# Shaping a nanobody against a leafhopper Reelin domain-containing protein

A site that mixes greasy and charged groups poses an awkward problem: a binder must cover the hydrocarbon without stripping water from charges that it cannot pair. The site studied here, on a Reelin domain-containing protein from Cicadellidae (possibly a single domain of it), set leucines, a methionine and a phenylalanine among acidic and basic loop residues.

Target sequence: MLPAARATAWLALPALLLAAEDLDSSTCLTLDPFDSALPQTTPSPYILSCSKTGRITNQDSVIFTIKSSRPRVDFRRFVVQALDRESGMAVGMFVDTGDADITVVNCFGRSENTAIEFDTDPKTEAHMRWMPDFDYEGNITFLSTIVQSGEIFWLREKGDSISVYNPW

Starting nanobody: EVQLVESGGGLVQPGGSLTLSCAASGFTVSSFDMAWYRQAPGKKRELVAFIVHKGYIWYMDSVKGRFTISRDNAKNSVYLQMNSLRAEDTAVYYCAAVGFFPTLLSWGQGTLVTVSS

Folding the sequences together gives this model.
Amino acid sequence: MLPAARATAWLALPALLLAAEDLDSSTCLTLDPFDSALPQTTPSPYILSCSKTGRITNQDSVIFTIKSSRPRVDFRRFVVQALDRESGMAVGMFVDTGDADITVVNCFGRSENTAIEFDTDPKTEAHMRWMPDFDYEGNITFLSTIVQSGEIFWLREKGDSISVYNPW
Amino acid sequence: EVQLVESGGGLVQPGGSLTLSCAASGFTVSSFDMAWYRQAPGKKRELVAFIVHKGYIWYMDSVKGRFTISRDNAKNSVYLQMNSLRAEDTAVYYCAAVGFFPTLLSWGQGTLVTVSS
């Protein structure tokens, strides 16, 4: 009554969950995940870095990293975008690096332009790959909102800026 | 000092129209993303519409075709034209300015819109 083919067939269906979901539009605009909580005004305890800085082509990608400055400091949630300096809009796309650090989501109809946490477990680092759109030229800055726990957060922390050029 | 002052709220019957105004001081509206939010009693504040400094415009689904956001740079003001108003549009409407280059997140004090018979 329990054929072996039945067990293997149903395990393939969860892979259809690859479509990215839309993030809340207010959070997309402000990077503020809270209604009335105030952000911390102390210096962020998190280090933001890129695997490449300065200038890249639109065929390159970079690894953006959020890392705690000390082992006892962790974080549970984040929102990351690469903002085009000219338009102020989130551009490019994020890809998880294989460590299950992020969930990619959509803001304002652009596919996969925003990265949030994969889960809310305490973490001391998160890695994400970012890629410009195929024809993009411009300057971007990575912006991160990082939630330590509850409503303790640092809002719109500026990371590295990168110039992207079309080599063609 | 950055300030945003909303006006134009009031009582209107369903199907009616109102124009909300947001006068800005301390910054130039053309250099920032300008947004309208609303909050009904007991509900989360929701983003209604925004206009980026380069002119891209976004609306929430329930107001598309009824509301129009616009900007008047000479008056340093942002407007929300609200037509075909419904009871569910009743809320306090807030103007907001958002920027990252330079950094800004500022809110007005709000103006009440009531849609009822």

All structures and verdicts on binding were predictions, untested by experiment. Each variant was built on the best design so far, called the current lead, and compared with it. Numbering is sequential along each chain and follows no antibody scheme.

## The CDR3 phenylalanines

The first variant carried isoleucine in place of Val98, Phe100 and Leu104, and leucine in place of Phe101. It was predicted to bind far worse than the starting design. In that design, Val98 lay against the target's helix at Leu29 and Thr30, Phe100 covered target Leu83 and Leu143, Phe101 rested on target Arg85 and Thr141, and Leu104 grazed target Arg156. The variant could not be placed reliably on the target. Keeping the loop hydrophobic was evidently not enough, although no single replacement could be blamed.

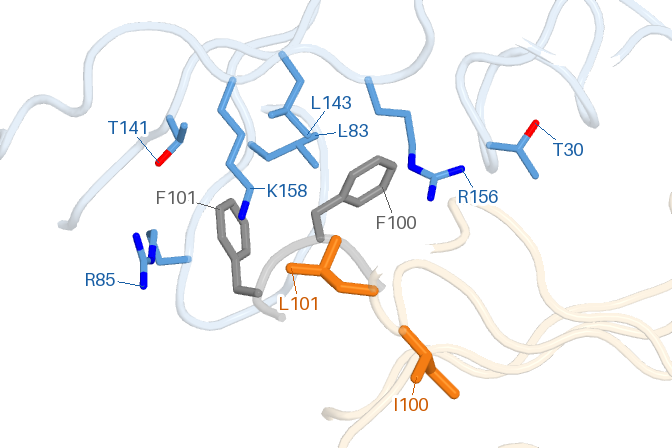
Isoleucine in place of Phe100 and leucine in place of Phe101 are overlaid on the earlier pose, with old side chains gray, new ones orange, and target residues including Leu83, Arg85, Thr141 and Leu143 blue. Each close-up shows one of several predicted models, with close polar atoms joined by dashes; only those that persist from model to model count as bonds in the text.

With arginine in place of Phe101 alone, engagement with the target was expected to be severely impaired. The phenyl ring had leaned on target Arg85 and Thr141, whereas the arginine variant found no dependable orientation. Repulsion between the new positive charge and target Arg85 was a plausible cause.

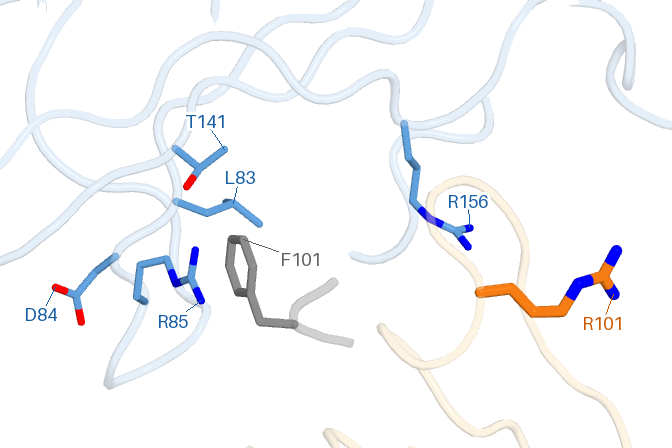
Arginine in place of Phe101 is overlaid on the earlier pose near target Arg85 and Thr141.

## CDR1 and CDR2 beside the target's helix

When lysine in place of Asp33, leucine in place of Phe50 and Val98, and asparagine in place of Tyr56 were modeled together, the complex was greatly destabilized. Asp33, Phe50 and Val98 had all bordered target Leu29, the aspartate only lightly, while Tyr56 lay on target Met89. No trustworthy arrangement remained. Disturbing this nonpolar patch from several sides may have been responsible, but the individual effects could not be separated.

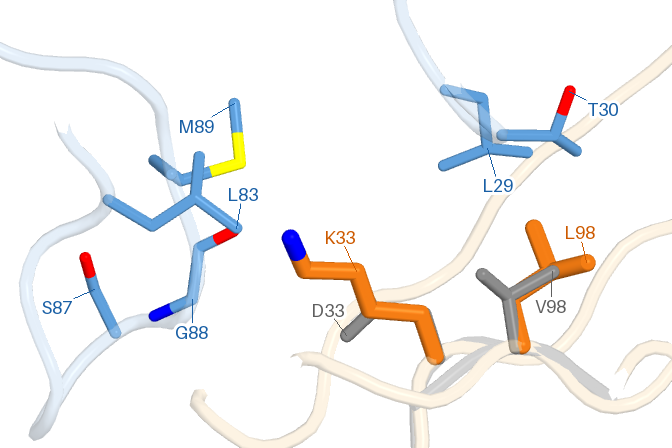
Leucine in place of Val98 and lysine in place of Asp33 are superimposed on the earlier pose beside target Leu29, Thr30 and Met89.

The variant with tyrosine in place of Phe50 looked, in the prediction, like a long step backward. Phe50, in CDR2, had nestled against target Leu29 and Phe108, and adding just a hydroxyl left the binder's position unresolved. The spot probably offered too little room, or no partner for a buried polar group.

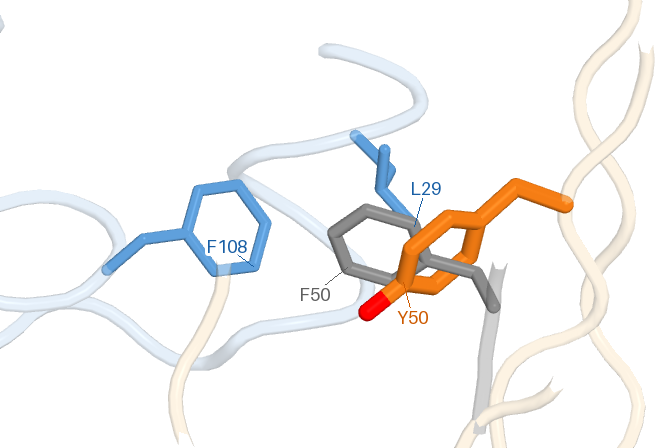
Tyrosine in place of Phe50 is shown with target Leu29 and Phe108.

For the variant with leucine in place of Asp33 and Trp58, threonine in place of Phe100 and isoleucine in place of Phe101, computed binding was much worse. It gave up the ring that covered target Ser25 and Phe108, along with the CDR3 rings over the target's strands, and yielded no credible complex. The combined loss of packing surface may have mattered, and any separate effect of Leu33 was hidden.

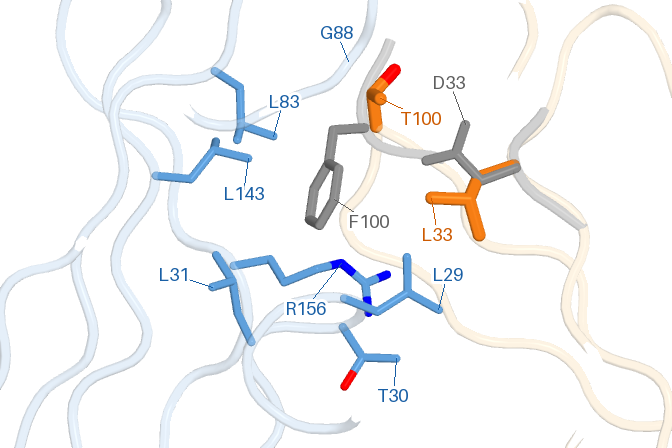
Threonine in place of Phe100 and leucine in place of Asp33 are laid onto the earlier pose near target Leu29, Leu83 and Leu143.

With tryptophan in place of Phe50, the binder's engagement was predicted to be badly impaired. No reliable fit emerged to succeed the phenylalanine's packing against target Leu29 and Phe108. Since tyrosine and tryptophan are both larger than phenylalanine, crowding was a reasonable shared explanation. The starting design remained the current lead.

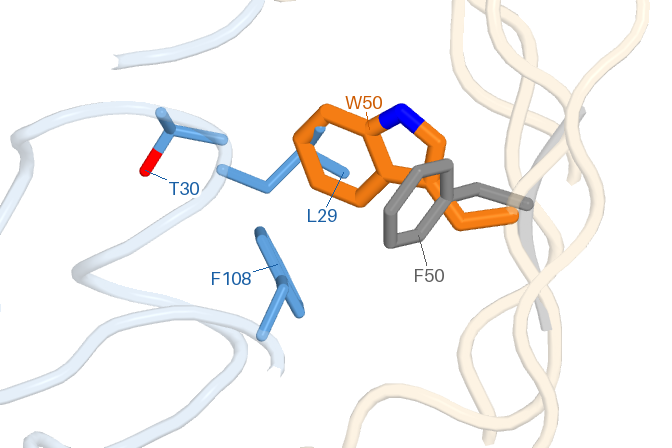
Tryptophan in place of Phe50 is overlaid on the earlier pose with target Leu29, Thr30 and Phe108.

## CDR2 and CDR3 along the target's loops

When threonine in place of Lys54, tyrosine in place of Trp58, valine in place of Phe101 and asparagine in place of Thr103 were modeled, the complex was stabilized, and this variant became the current lead. Thr103 had only brushed target Arg156 and Lys158, but Asn103 formed hydrogen bonds with the backbone and side chain of target Arg156. An amide suits that role because it can both donate and accept.

The other replacements shed contacts. Thr54 lost the salt bridge to target Glu86, Tyr58 kept target Phe108 but left Ser25, and Val101 had no steady partner. The new hydrogen bonds may have outweighed these losses, though Asn103 was never tested alone. The tolerance of Val101 also suggested that arginine had failed there through what it introduced, more than through loss of the ring.

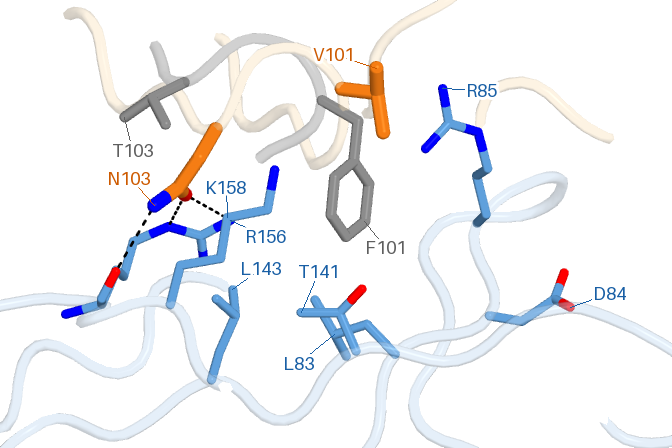
Asparagine in place of Thr103 and valine in place of Phe101 are shown with target Arg85, Thr141, Arg156 and Lys158.

The next variant had serine in place of Ala35, tyrosine in place of His53, asparagine in place of Tyr58 and leucine in place of Asn103. It looked like a major predicted setback, with no settled binding geometry. Leucine could not reproduce the amide's hydrogen bonding to target Arg156, and Asn58 offered no ring to target Phe108. The bond from His53 to the backbone of target Glu86 and the light touch of Ala35 on target Leu29 were also at stake, leaving several possible causes.

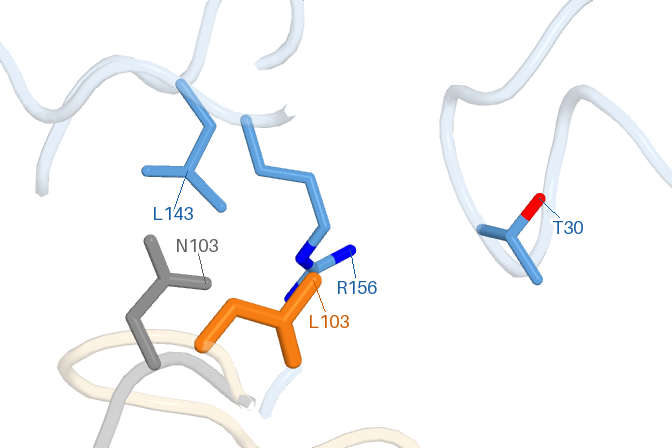
Leucine in place of Asn103 is superimposed on the earlier pose near target Leu143 and Arg156.

With arginine in place of Tyr58, isoleucine in place of Val98, asparagine in place of Gly99 and alanine in place of Leu105, the nanobody was computed to bind far worse. Tyr58, Val98 and Leu105 had met target Phe108, Leu29 and Thr30 respectively, and the Gly99 backbone had hydrogen-bonded to target Arg156. Glycine permits backbone shapes that other residues resist, so the loop may have been distorted, but the modeled complex was too uncertain to confirm this.

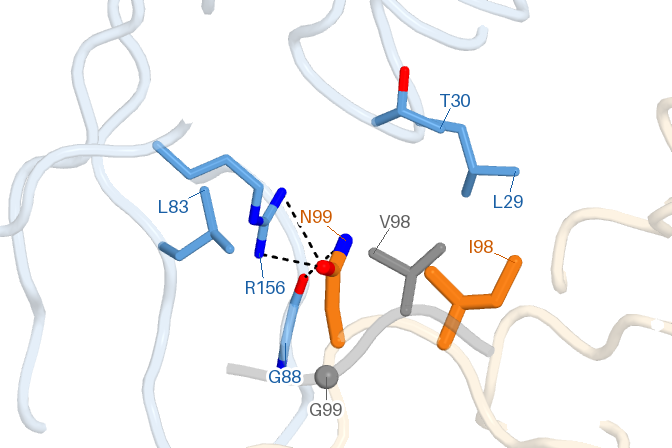
Asparagine in place of Gly99 and isoleucine in place of Val98 appear with target Leu29, Thr30 and Arg156.

## Around target Leu29 and Met89

Given methionine in place of Phe50, threonine in place of Val52, isoleucine in place of Val98 and tyrosine in place of Leu105, engagement was expected to be sharply impaired. Phe50 and Val98 had pressed on target Leu29 and Leu105 on target Thr30, while Val52 skimmed target Ser87 and Met89. No convincing placement survived, perhaps because of extra bulk against the helix. Every variant containing Ile98 fared poorly, but always in the company of other replacements.

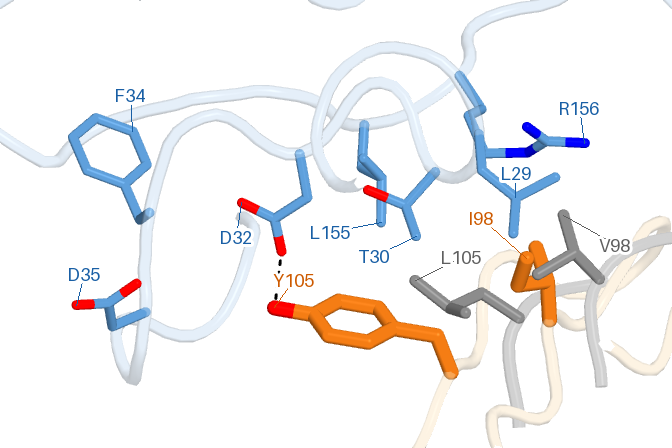
Tyrosine in place of Leu105 and isoleucine in place of Val98 are shown near target Leu29, Thr30, Leu155 and Arg156.

Modeling glycine in place of Asp33, isoleucine in place of Phe50, leucine in place of Phe100 and serine in place of Val101 strongly destabilized the complex. In the current lead, Phe100 spanned target Leu83, Arg85, Thr141 and Leu143, and Phe50 bridged target Leu29 and Phe108, while the other two residues made little contact. Shrinking all four may have left gaps, though no reliable structure emerged to show them.

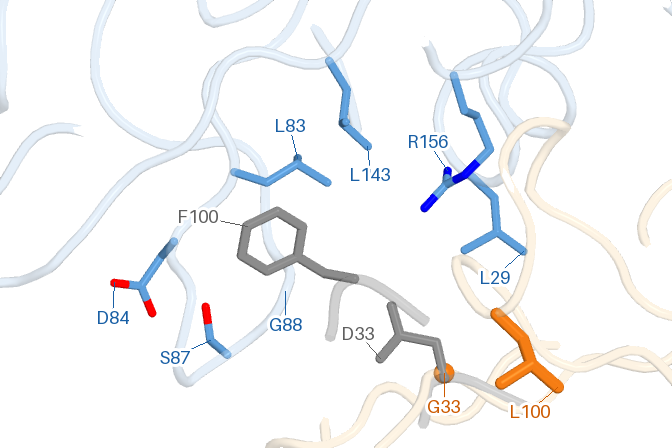
Leucine in place of Phe100 and glycine in place of Asp33 are laid onto the earlier pose with target Leu29, Leu83, Gly88 and Leu143.

Isoleucine in place of Asp33, on its own, looked like a large improvement in predicted binding and was carried forward. The aspartate had hovered at the edge of target Leu29, Ser87 and Gly88, whereas isoleucine settled against target Leu29 and Met89. The gain probably came from exchanging a charge that is costly to bury for a hydrocarbon matching its neighbors. It came even though binder Leu47 lost its packing on target Ser26. The similar Leu33 had appeared in a failed variant, where three other replacements could have masked any benefit.

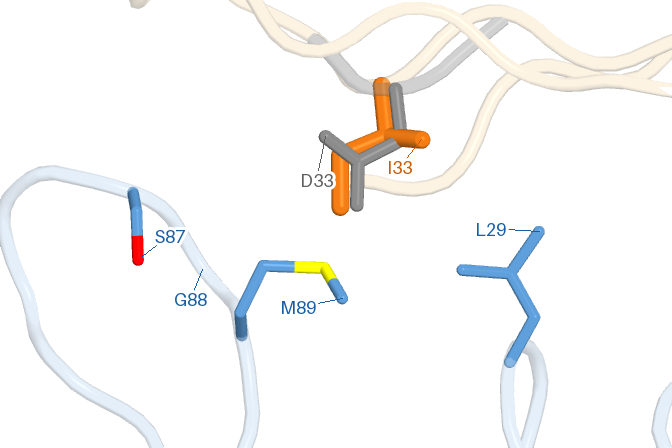
Isoleucine in place of Asp33 is shown with target Leu29, Ser87, Gly88 and Met89.

For tryptophan in place of Ile33, predicted binding was worse, so isoleucine stayed. The indole retained target Leu29 and Met89, reached target Ser87 and Gly88, and hydrogen-bonded to that serine's backbone. However, binder Phe50 and Val52 both lost their hold on target Met89. The large ring seemed to win its own contacts at its neighbors' expense.

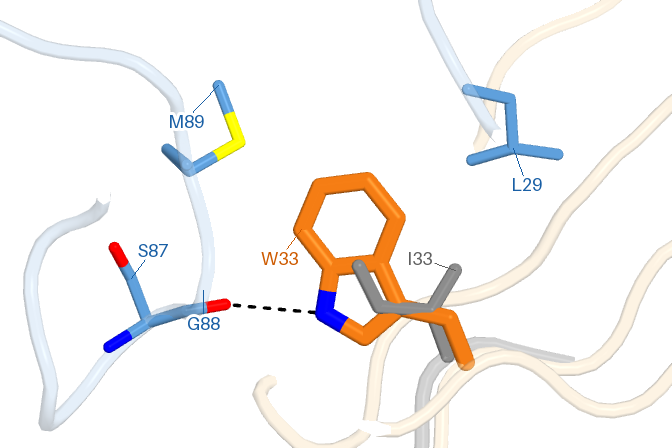
Tryptophan in place of Ile33 is shown among target Leu29, Ser87, Gly88 and Met89.

## The target's strands and the adjoining loop

With valine in place of Phe100, engagement was predicted to be enhanced, and the variant became the current lead. Valine kept target Leu83 and Thr141, gave up target Arg85 and Leu143, and added target Gly88. Meanwhile, binder Asn103 gained packing on target Leu143, and binder Leu105 on target Arg156. The compact side chain may have let CDR3 seat more closely. Isoleucine, threonine and leucine had been tried here only in combinations, so their failures had not shown that a ring was needed.

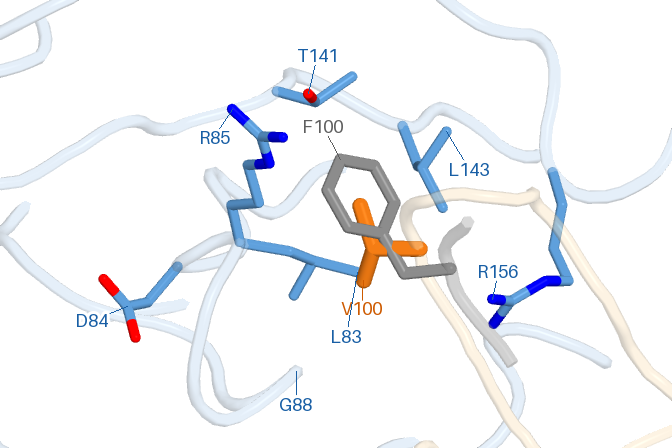
Valine in place of Phe100 appears with target Leu83, Arg85, Gly88, Thr141 and Leu143.

When leucine in place of Phe50, asparagine in place of Val52, proline in place of His53 and isoleucine in place of Leu105 were modeled, the complex was stabilized, and all four were kept. Leu50 held target Leu29 and Phe108 but released Met89. Asn52 stayed against target Met89 and added a hydrogen bond to the backbone of target Ser87. Pro53 rested on that serine, giving up the histidine's bond to the backbone of target Glu86, while Ile105 preserved contact with target Thr30 and Arg156.

Nearby, binder Tyr56 reached target Phe108, and binder Tyr58 hydrogen-bonded to target Ser25. CDR2 appeared to have repacked as a unit, so the credit belonged to the set. Leu50 had also featured in an earlier failure, suggesting that its companions mattered.

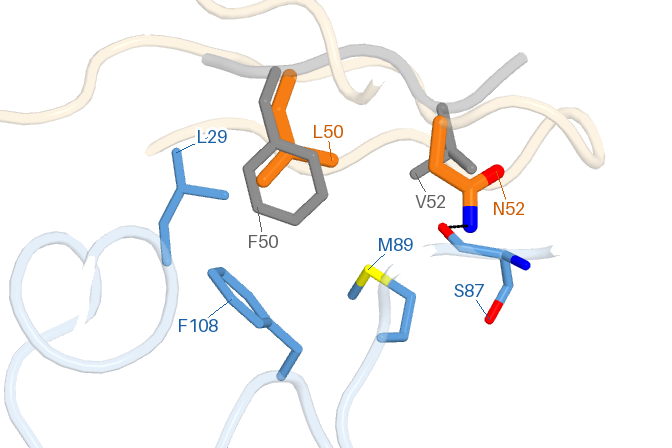
Leucine in place of Phe50 and asparagine in place of Val52 are shown with target Leu29, Ser87, Met89 and Phe108.

## The whole interface

That last variant was the best overall, with a confidently modeled interface and predicted binding far better than at the start.

Final nanobody: EVQLVESGGGLVQPGGSLTLSCAASGFTVSSFIMAWYRQAPGKKRELVALINPTGYIYYMDSVKGRFTISRDNAKNSVYLQMNSLRAEDTAVYYCAAVGVVPNLISWGQGTLVTVSS

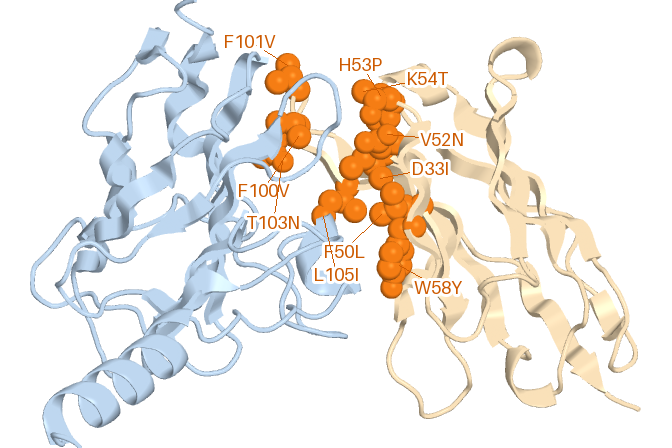
The whole final complex is shown with the target pale blue, the binder pale orange, and side chains that differ from the start as orange spheres.

The predictions favored moderately sized nonpolar side chains over target Leu29, Met89 and Phe108, supplied by binder Ile33, Leu47, Leu50 and Val98 and flanked by Tyr56 and Tyr58. They also favored a compact Val100 against target Leu83, and retained an aliphatic residue at binder position 105 beside target Thr30. Ile33 and Val100 had the clearest support, each having been tested alone.

Around this core, the favored design used neutral hydrogen-bonding groups: Asn52 to target Ser87, Asn103 and the Gly99 backbone to target Arg156, and framework Tyr37 to target Ser26. The salt bridge to target Glu86 appeared dispensable. On the binder, the predictions argued against aspartate or tryptophan at position 33, rings larger than phenylalanine at position 50, and arginine at position 101.